Biochemist: The target is a bacterial DUF3368 domain-containing protein, with this sequence: MIVFSNTTPFIALSSIGKLELLPALFDEIYVVDAVVAECAEGGRIIVPDLTRLSWIRVISSEVSEPHPLLLSLGHGEKHTINMAFKMKANYVVLDEKIGRNVAEYLGLVVTGTLGVLLKARQQKLIDSFTACALAMQAQGIRYNMNLLKKLAWHVGETL

The starting design is a 65-residue minibinder: GRKKREATKRIENELLFFLANLDDEDPKEKKAKKLEKIIKKMKKKGVYSPKAMSLLGTLKYFIFN

The predicted pose of the binder on its target:
């Protein structure tokens, strides 16, 4: 299974100390060097050094020119989608709206951070989808509250 | 049987993850077309579980309201 992730899912999962959900669900994650650099730049939320994690596989973005549809995207996002497309990835974990639309147009299967939390709950890796989503919001990650309420209800939780 | 229960779980998950990925800024036509594909699959496989129908109702609400 080949799964790529962009920067934002790493930030969101790191914000609540749940980065280990990714290897538990997918065994290993493919990451382009541009995303490694973006995570290392730092910010309010600290992402662990991805190059030291045994379940991270770093892919060089310099080995191919991006598909023309990707040229308007951010640097890490562009190379993530390009390499996922060329390697025929099974999933791309991606939260940014425009990148999701382009990836879907290219035929990639896209899931976001909320999808990761739902998969983790289904496998009993977390006790509550709602608790994790709200903890991320407390760290500044934005979600539609009506959507969260409906998702919570459908998985047997209360928001 | 077993194959029907597995198809039901797959469709329920497909609906749930579609809801989780729903983008307010996507055109209604795009969202409706994606939902129609799932509805055709439900009809073909005869999947009408209470959970699937509840998720379908929630998706219709968000897409058409």
């Amino acid at each position: 299974m080949i799964v790529f992730s962009n920067t934002t899912p790493f930030i969101a999962l790191s914000s609540i100390g749940k980065l280990e959900l990714l290897p538990a669900l997918f065994d290993e994650i493919y990451v382009v060097d541009a995303v490694v650099a973006e995570c290392a730049e730092g910010g309010r939320i600290i992402v662990p050094d991805l190059t030291r994690l045994s379940w991270i596989r770093v892919i060089s973005s310099e080995v191919s020119e991006p598909h023309p549809l990707l040229l308007s995207l951010g640097h890490g996002e562009k190379h993530t989608i390009n390499m996922a497309f060329k390697m025929k990835a099974n999933y791309v974990v991606l939260d940014e709206k425009i990148g999701r639309n382009v990836a879907e147009y290219l035929g990639l299967v896209v899931t976001g951070t909320l999808g990761v939390l739902l998969k983790a709950r289904q496998q009993k890796l977390i006790d509550s989808f709602t608790a994790c989503a709200l903890a991320m919001q407390a760290q500044g990650i934005r979600y539609n509250m009506n959507l969260l309420k409906k998702l919570a209800w459908h998985v047997g939780e209360t928001l | 049987g077993r194959k029907k229960r597995e198809a039901t779980k797959r469709i329920e998950n497909e609906l749930l993850f579609f809801l989780a990925n729903l983008d307010d800024e996507d055109p209604k036509e795009k969202k409706a077309k994606k939902l129609e594909k799932i509805i055709k699959k439900m009809k073909k496989k005869g999947v009408y579980s209470p959970k699937a129908m509840s998720l379908l109702g929630t998706l219709k609400y968000f897409i058409f309201n």

Where do they meet?

Structural biologist: The binder's first helix lies against a hydrophobic target patch around Leu118, Leu147 and Leu151. The following loop and second helix face the target's Lys97 and Glu104, and the third helix reaches its Lys150 and His154. Every structure and binding outcome here is computed, and none is measured.

Biochemist: The binder's Asn13 hydrogen-bonds to target Gln122, its Leu19 rests against target Leu147 and Leu151, and its Asn21 meets target Arg100. What does N13E/L19S/N21Q do to binding?

Structural biologist: It weakens predicted binding. The binder shifts, and Glu13 gains a hydrogen bond to target Tyr91 and a salt bridge to Lys119, but Ser19 and Gln21 only graze the target. Lost packing may outweigh the polar gains.

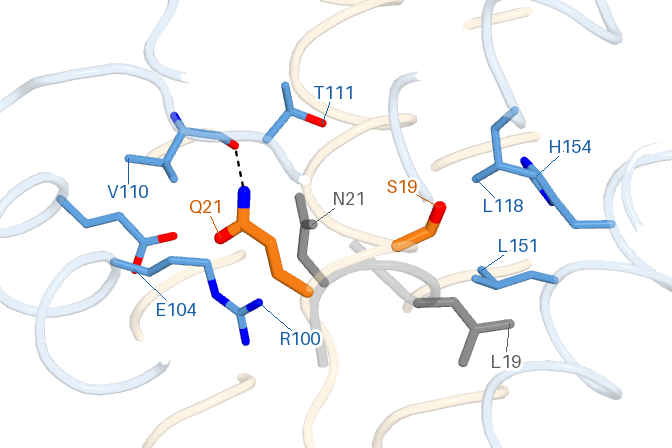
N21Q and L19S near target Arg100 and Leu151, with old side chains gray, new ones orange and target residues blue. Each close-up shows one of several predicted models, with close polar atoms joined by dashes; the discussion ignores those that don't recur across predictions.

Biochemist: Binder Phe17 lies against target Gly115, Leu118, Lys119 and Gln122. What does F17L do to affinity?

Structural biologist: It sharply lowers predicted affinity, and no reliable pose emerges. Glycine leaves room for a broad ring against the target helix, and leucine probably cannot fill it.

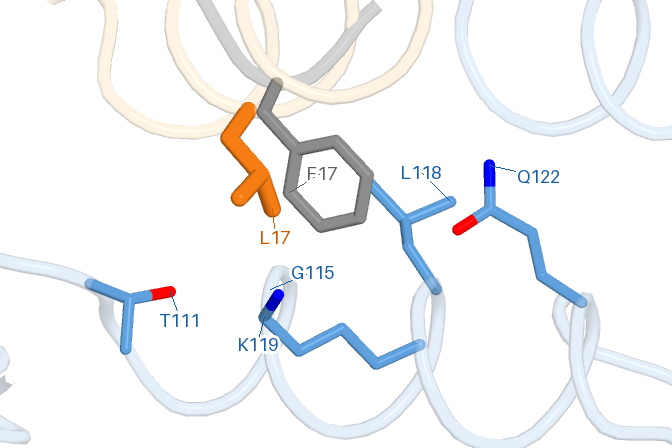
F17L beside target Gly115, Leu118, Lys119 and Gln122.

Biochemist: Lys34, in the binder's second helix, forms a salt bridge with target Glu104. Does K34I compromise recognition?

Structural biologist: Yes, modelled recognition suffers. Ile34 makes no consistent target contact, so the lost charge pair is the likely cost.

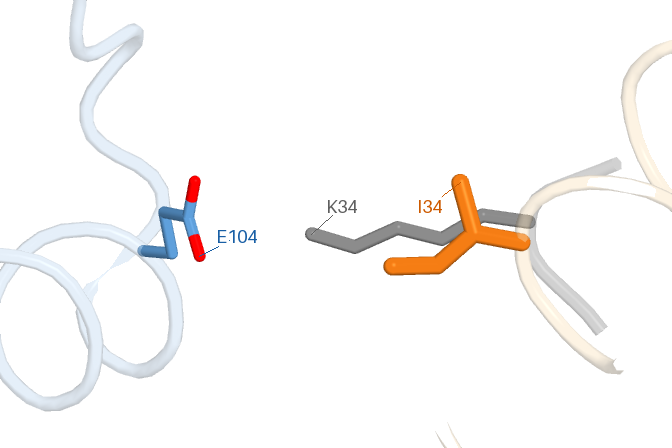
K34I with target Glu104.

Biochemist: L19E changes the binder leucine touching target Leu147 and Leu151. Is this variant worse at binding than the best design so far?

Structural biologist: Yes, it is predicted to be far worse, with no dependable pose. Burying a carboxylate among leucines would strip away its water without supplying a partner.

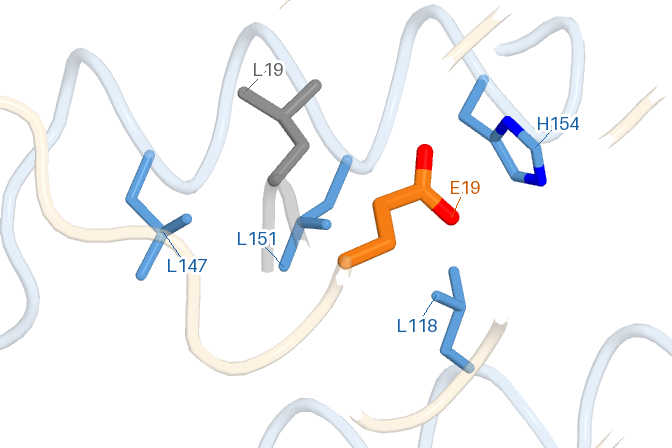
L19E among target Leu118, Leu147, Leu151 and His154.

Biochemist: Glu25, in the binder's loop, lies against target Lys97 and pairs with its charge. Is E25H deleterious?

Structural biologist: No, it is predicted to be about neutral. His25 still touches Lys97, though the salt bridge goes, as does binder Asp24's hydrogen bond to target Asn144. Those bonds seem dispensable, but the mutation is not kept.

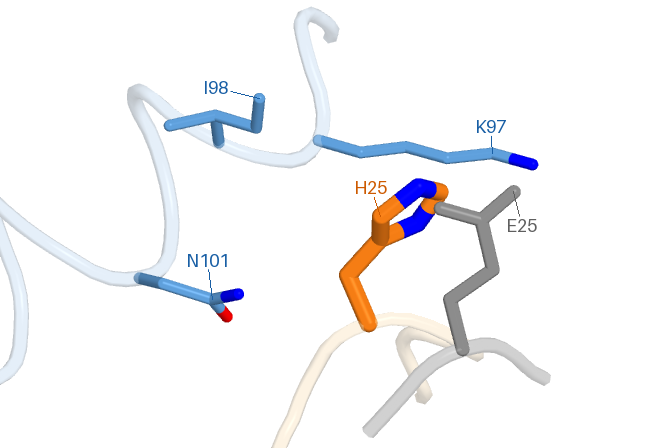
E25H near target Lys97, Ile98 and Asn101.

Biochemist: Back at the contact with target Leu147 and Leu151, what does L19S alone do to binding?

Structural biologist: It greatly weakens computed binding and leaves the pose uncertain. Serine is probably too small and polar for this patch. The earlier triple variant suffers less, suggesting its other mutations partly compensate.

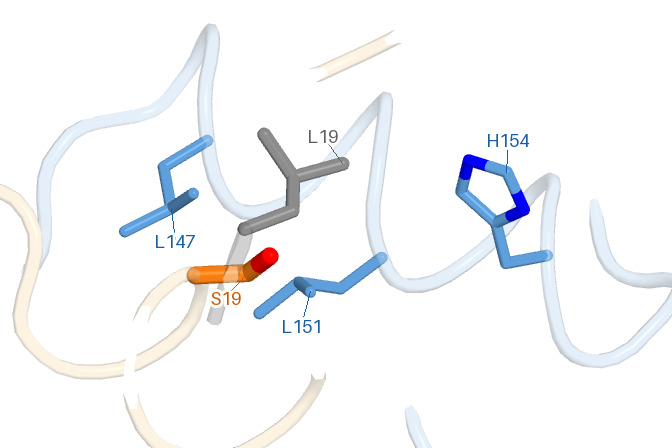
L19S beside target Leu147, Leu151 and His154.

Biochemist: Binder Phe17 covers the area around target Gly115, Asn21 meets target Arg100, and Leu22 brushes target Leu147. What does F17L/N21H/L22Q do to affinity?

Structural biologist: It lowers expected affinity. Leu17 only skims target Thr111 and Gly115, His21 keeps the Arg100 contact, and Gln22 finds no steady partner. Binder Asp23, Asp24 and Lys30 also lose interactions. The contacts don't explain why this is milder than F17L alone.

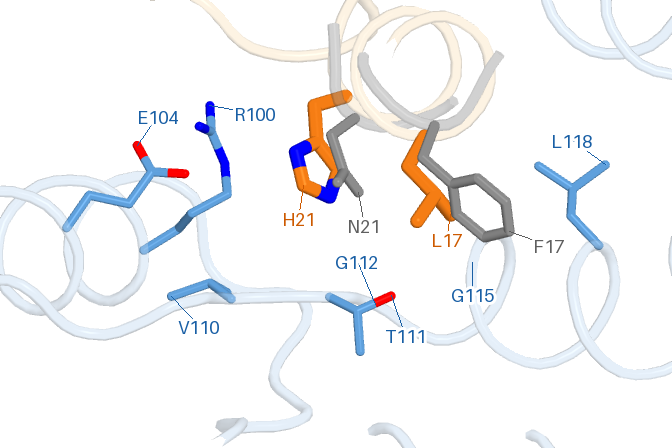
F17L and N21H near target Arg100, Thr111 and Gly115.

Biochemist: Binder Leu16 nestles against target Leu118 and Val155. Does L16W compromise recognition?

Structural biologist: Yes, predicted recognition declines, and the binder cannot be placed with confidence. Tryptophan is hydrophobic too, so its bulk may be the problem.

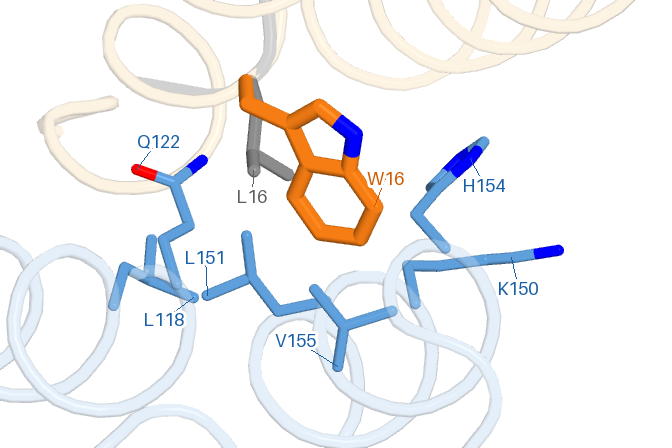
L16W laid onto the earlier design's pose, near target Leu118, Leu151 and Val155.

Biochemist: Binder Leu19 touches the target's leucines, Glu25 pairs with target Lys97, and Asp26 grazes target Asn101. Is L19K/E25P/D26E worse than the best design so far?

Structural biologist: Yes, its modelled binding is far worse, without a trustworthy pose. A charge at position 19 is a plausible cause, given L19E, but proline could also distort the loop, and the effects cannot be separated.

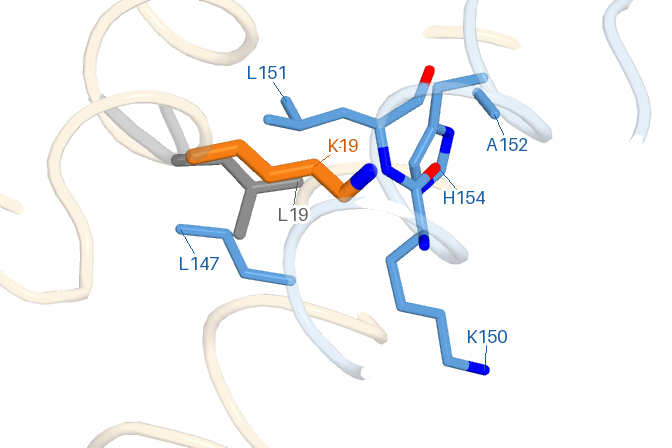
L19K laid onto the earlier design's pose, near target Leu147, Lys150 and Leu151.

Biochemist: Binder Ala20 touches target Leu151, Lys30 bonds to target Asn101 and Glu104, and Phe62 rests on target Asn146 and Lys150. Is A20V/K30N/F62D deleterious?

Structural biologist: Yes, it is predicted to be, and its pose is unresolved. Crowding by valine, a lost salt bridge or the missing ring could each contribute.

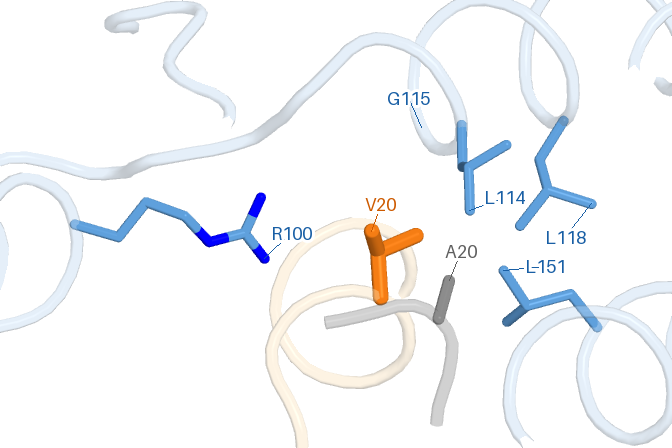
A20V among target Leu114, Gly115, Leu118 and Leu151.

Biochemist: Leu55, in the binder's third helix, leans on target His154. What does L55K do to binding?

Structural biologist: It weakens predicted binding severely, leaving no convincing pose. The histidine ring probably prefers a nonpolar neighbor to a flexible, charged one.

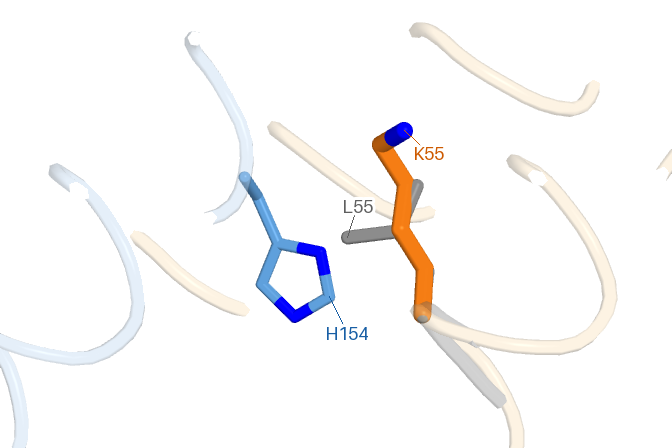
L55K laid onto the earlier design's pose, beside target His154.

Biochemist: L16K replaces the binder leucine against target Leu118 and Val155. What happens to affinity?

Structural biologist: Computed affinity falls steeply, again without a reliable pose. This nonpolar spot seems to tolerate lysine's charge even less than tryptophan's bulk. The starting design remains the best so far.

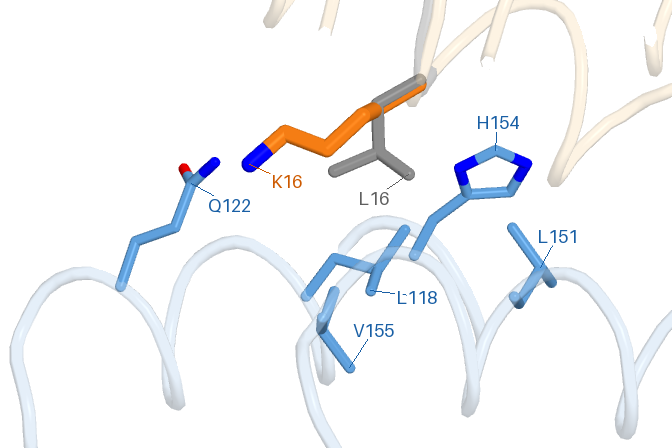
L16K laid onto the earlier design's pose, near target Leu118, Leu151 and Val155.

Biochemist: L19F puts a ring where binder Leu19 meets target Leu147 and Leu151. Does it compromise recognition?

Structural biologist: No, predicted recognition improves greatly, making this the best design so far. Phe19 lies against target Lys150, Leu151 and His154, and the binder shifts. Its Asn13 trades target Gln122 for hydrogen bonds to Tyr91 and Lys119, while its Phe17 now sits on target Tyr91, Thr111 and Gly115. The gain may owe as much to this repositioning as to the ring itself.

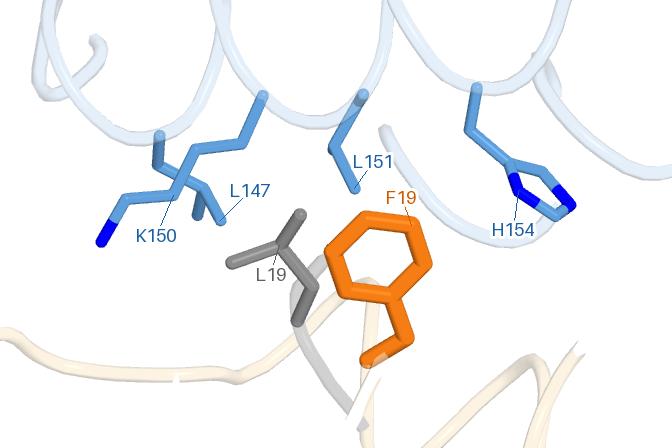
L19F with target Leu147, Lys150, Leu151 and His154.

Biochemist: With L19F carried forward and binder Phe17 on target Tyr91, Thr111 and Gly115, is the F17M variant worse at binding?

Structural biologist: Yes, far worse in the prediction, with no settled pose. Like leucine, methionine is hydrophobic but lacks the flat ring this surface appears to need.

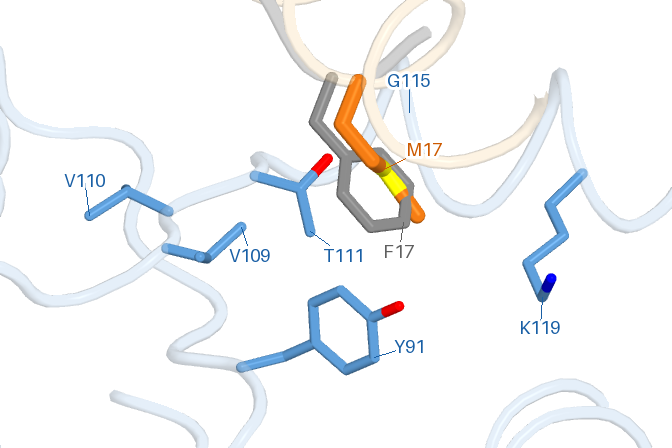
F17M near target Tyr91, Thr111 and Gly115.

Biochemist: F17N/L22I/L55N replaces that same ring, the binder leucine brushing target Leu147, and the one on target His154. Is it deleterious?

Structural biologist: Yes, predicted binding suffers badly, and the contacts are uncertain. Making two nonpolar contacts polar is the likely reason, though no single mutation can be blamed.

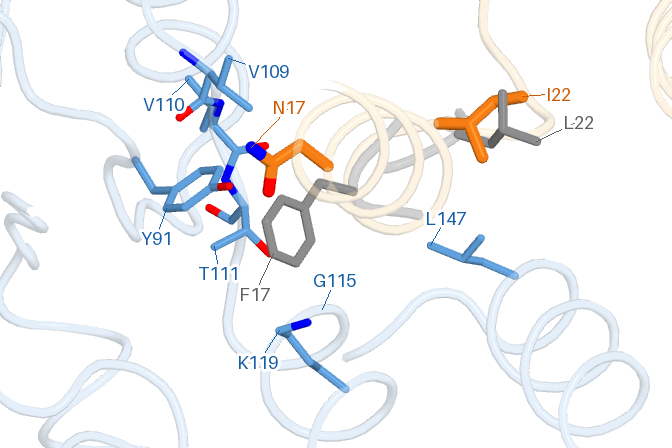
F17N and L22I laid onto the earlier design's pose, near target Tyr91, Gly115 and Leu147.

Biochemist: Binder Asn13 now hydrogen-bonds to target Tyr91 and Lys119. What does N13D do to binding?

Structural biologist: It strengthens modelled binding and is carried forward. Asp13 keeps the hydrogen bond and packing with Tyr91 and forms a salt bridge with Lys119. It probably helps by adding a complementary charge with almost no change in shape.

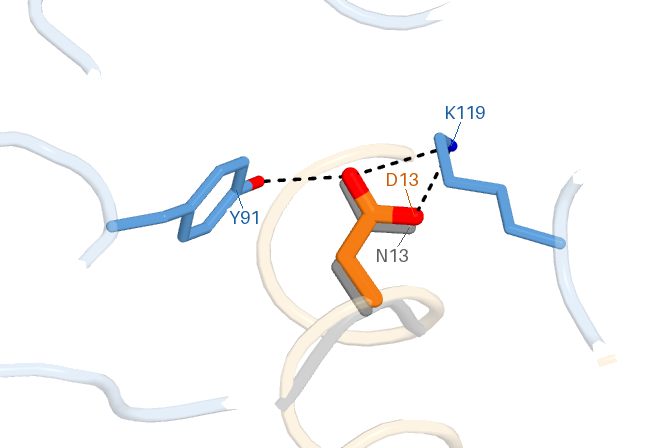
N13D beside target Tyr91 and Lys119.

Biochemist: Binder Phe19 contacts target Lys150, Leu151 and His154, Ala20 now only skims the hydrophobic patch, and Lys51 grazes target Gln122. What does F19L/A20S/K51I do to affinity?

Structural biologist: It raises predicted affinity, so all three mutations are kept. Leu19 rests on target Leu151 and His154, Ser20 makes only light contact, and Ile51 settles against target Gln122. Binder Leu16 loses its Gln122 contact, but Thr58 gains packing with target Trp153 and His154 and a hydrogen bond to the latter. A better seated third helix may explain the gain, which belongs to the mutations as a group.

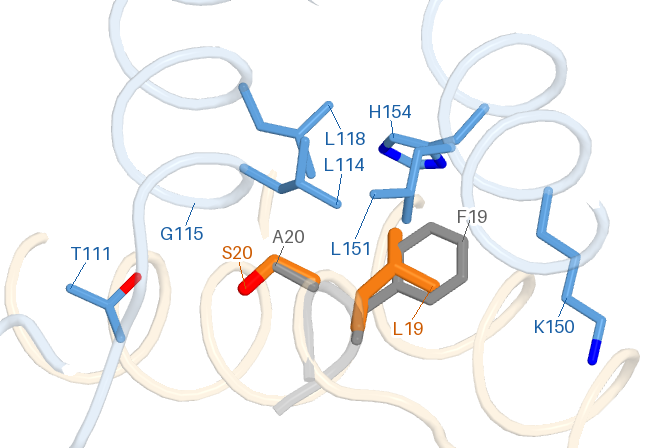
F19L and A20S near target Leu114, Leu118, Leu151 and His154.

Biochemist: Which design is best overall?

Structural biologist: The one carrying N13D/A20S/K51I, with position 19 back to leucine. It is predicted to bind far better than the start, with a confidently modelled interface. Its sequence is: GRKKREATKRIEDELLFFLSNLDDEDPKEKKAKKLEKIIKKMKKKGVYSPIAMSLLGTLKYFIFN

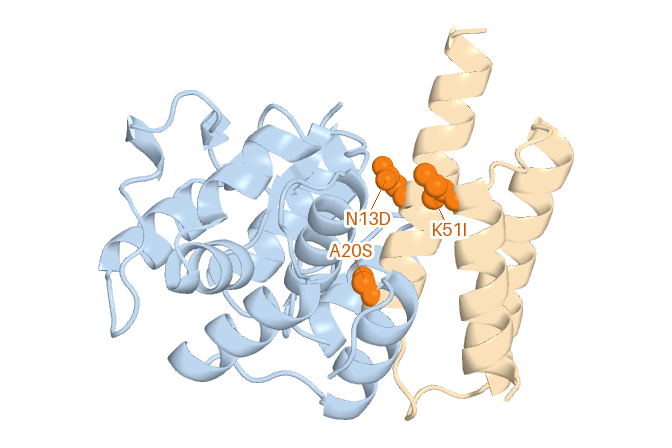
The final complex, with the target pale blue, the binder pale orange and the side chains changed by N13D/A20S/K51I as orange spheres.

Biochemist: So what does this target want from a binder?

Structural biologist: The predictions favor a nonpolar core on the binder's first helix: Leu16 against target Leu118, the Phe17 ring over target Gly115 and Tyr91, and leucine or phenylalanine at 19 against target Leu151. On the third helix, they favor Leu55 on target His154, with Ile51, Thr58 and Phe62 alongside, although those three are not tested individually.

Around that core they favor two charge pairs, binder Asp13 with target Lys119 and binder Lys34 with target Glu104. Binder position 20 accommodates alanine or serine, and position 25 can do without its charge. They argue against charged or small polar residues at 19, lysine at 16 or 55, tryptophan at 16, and giving up the ring at 17.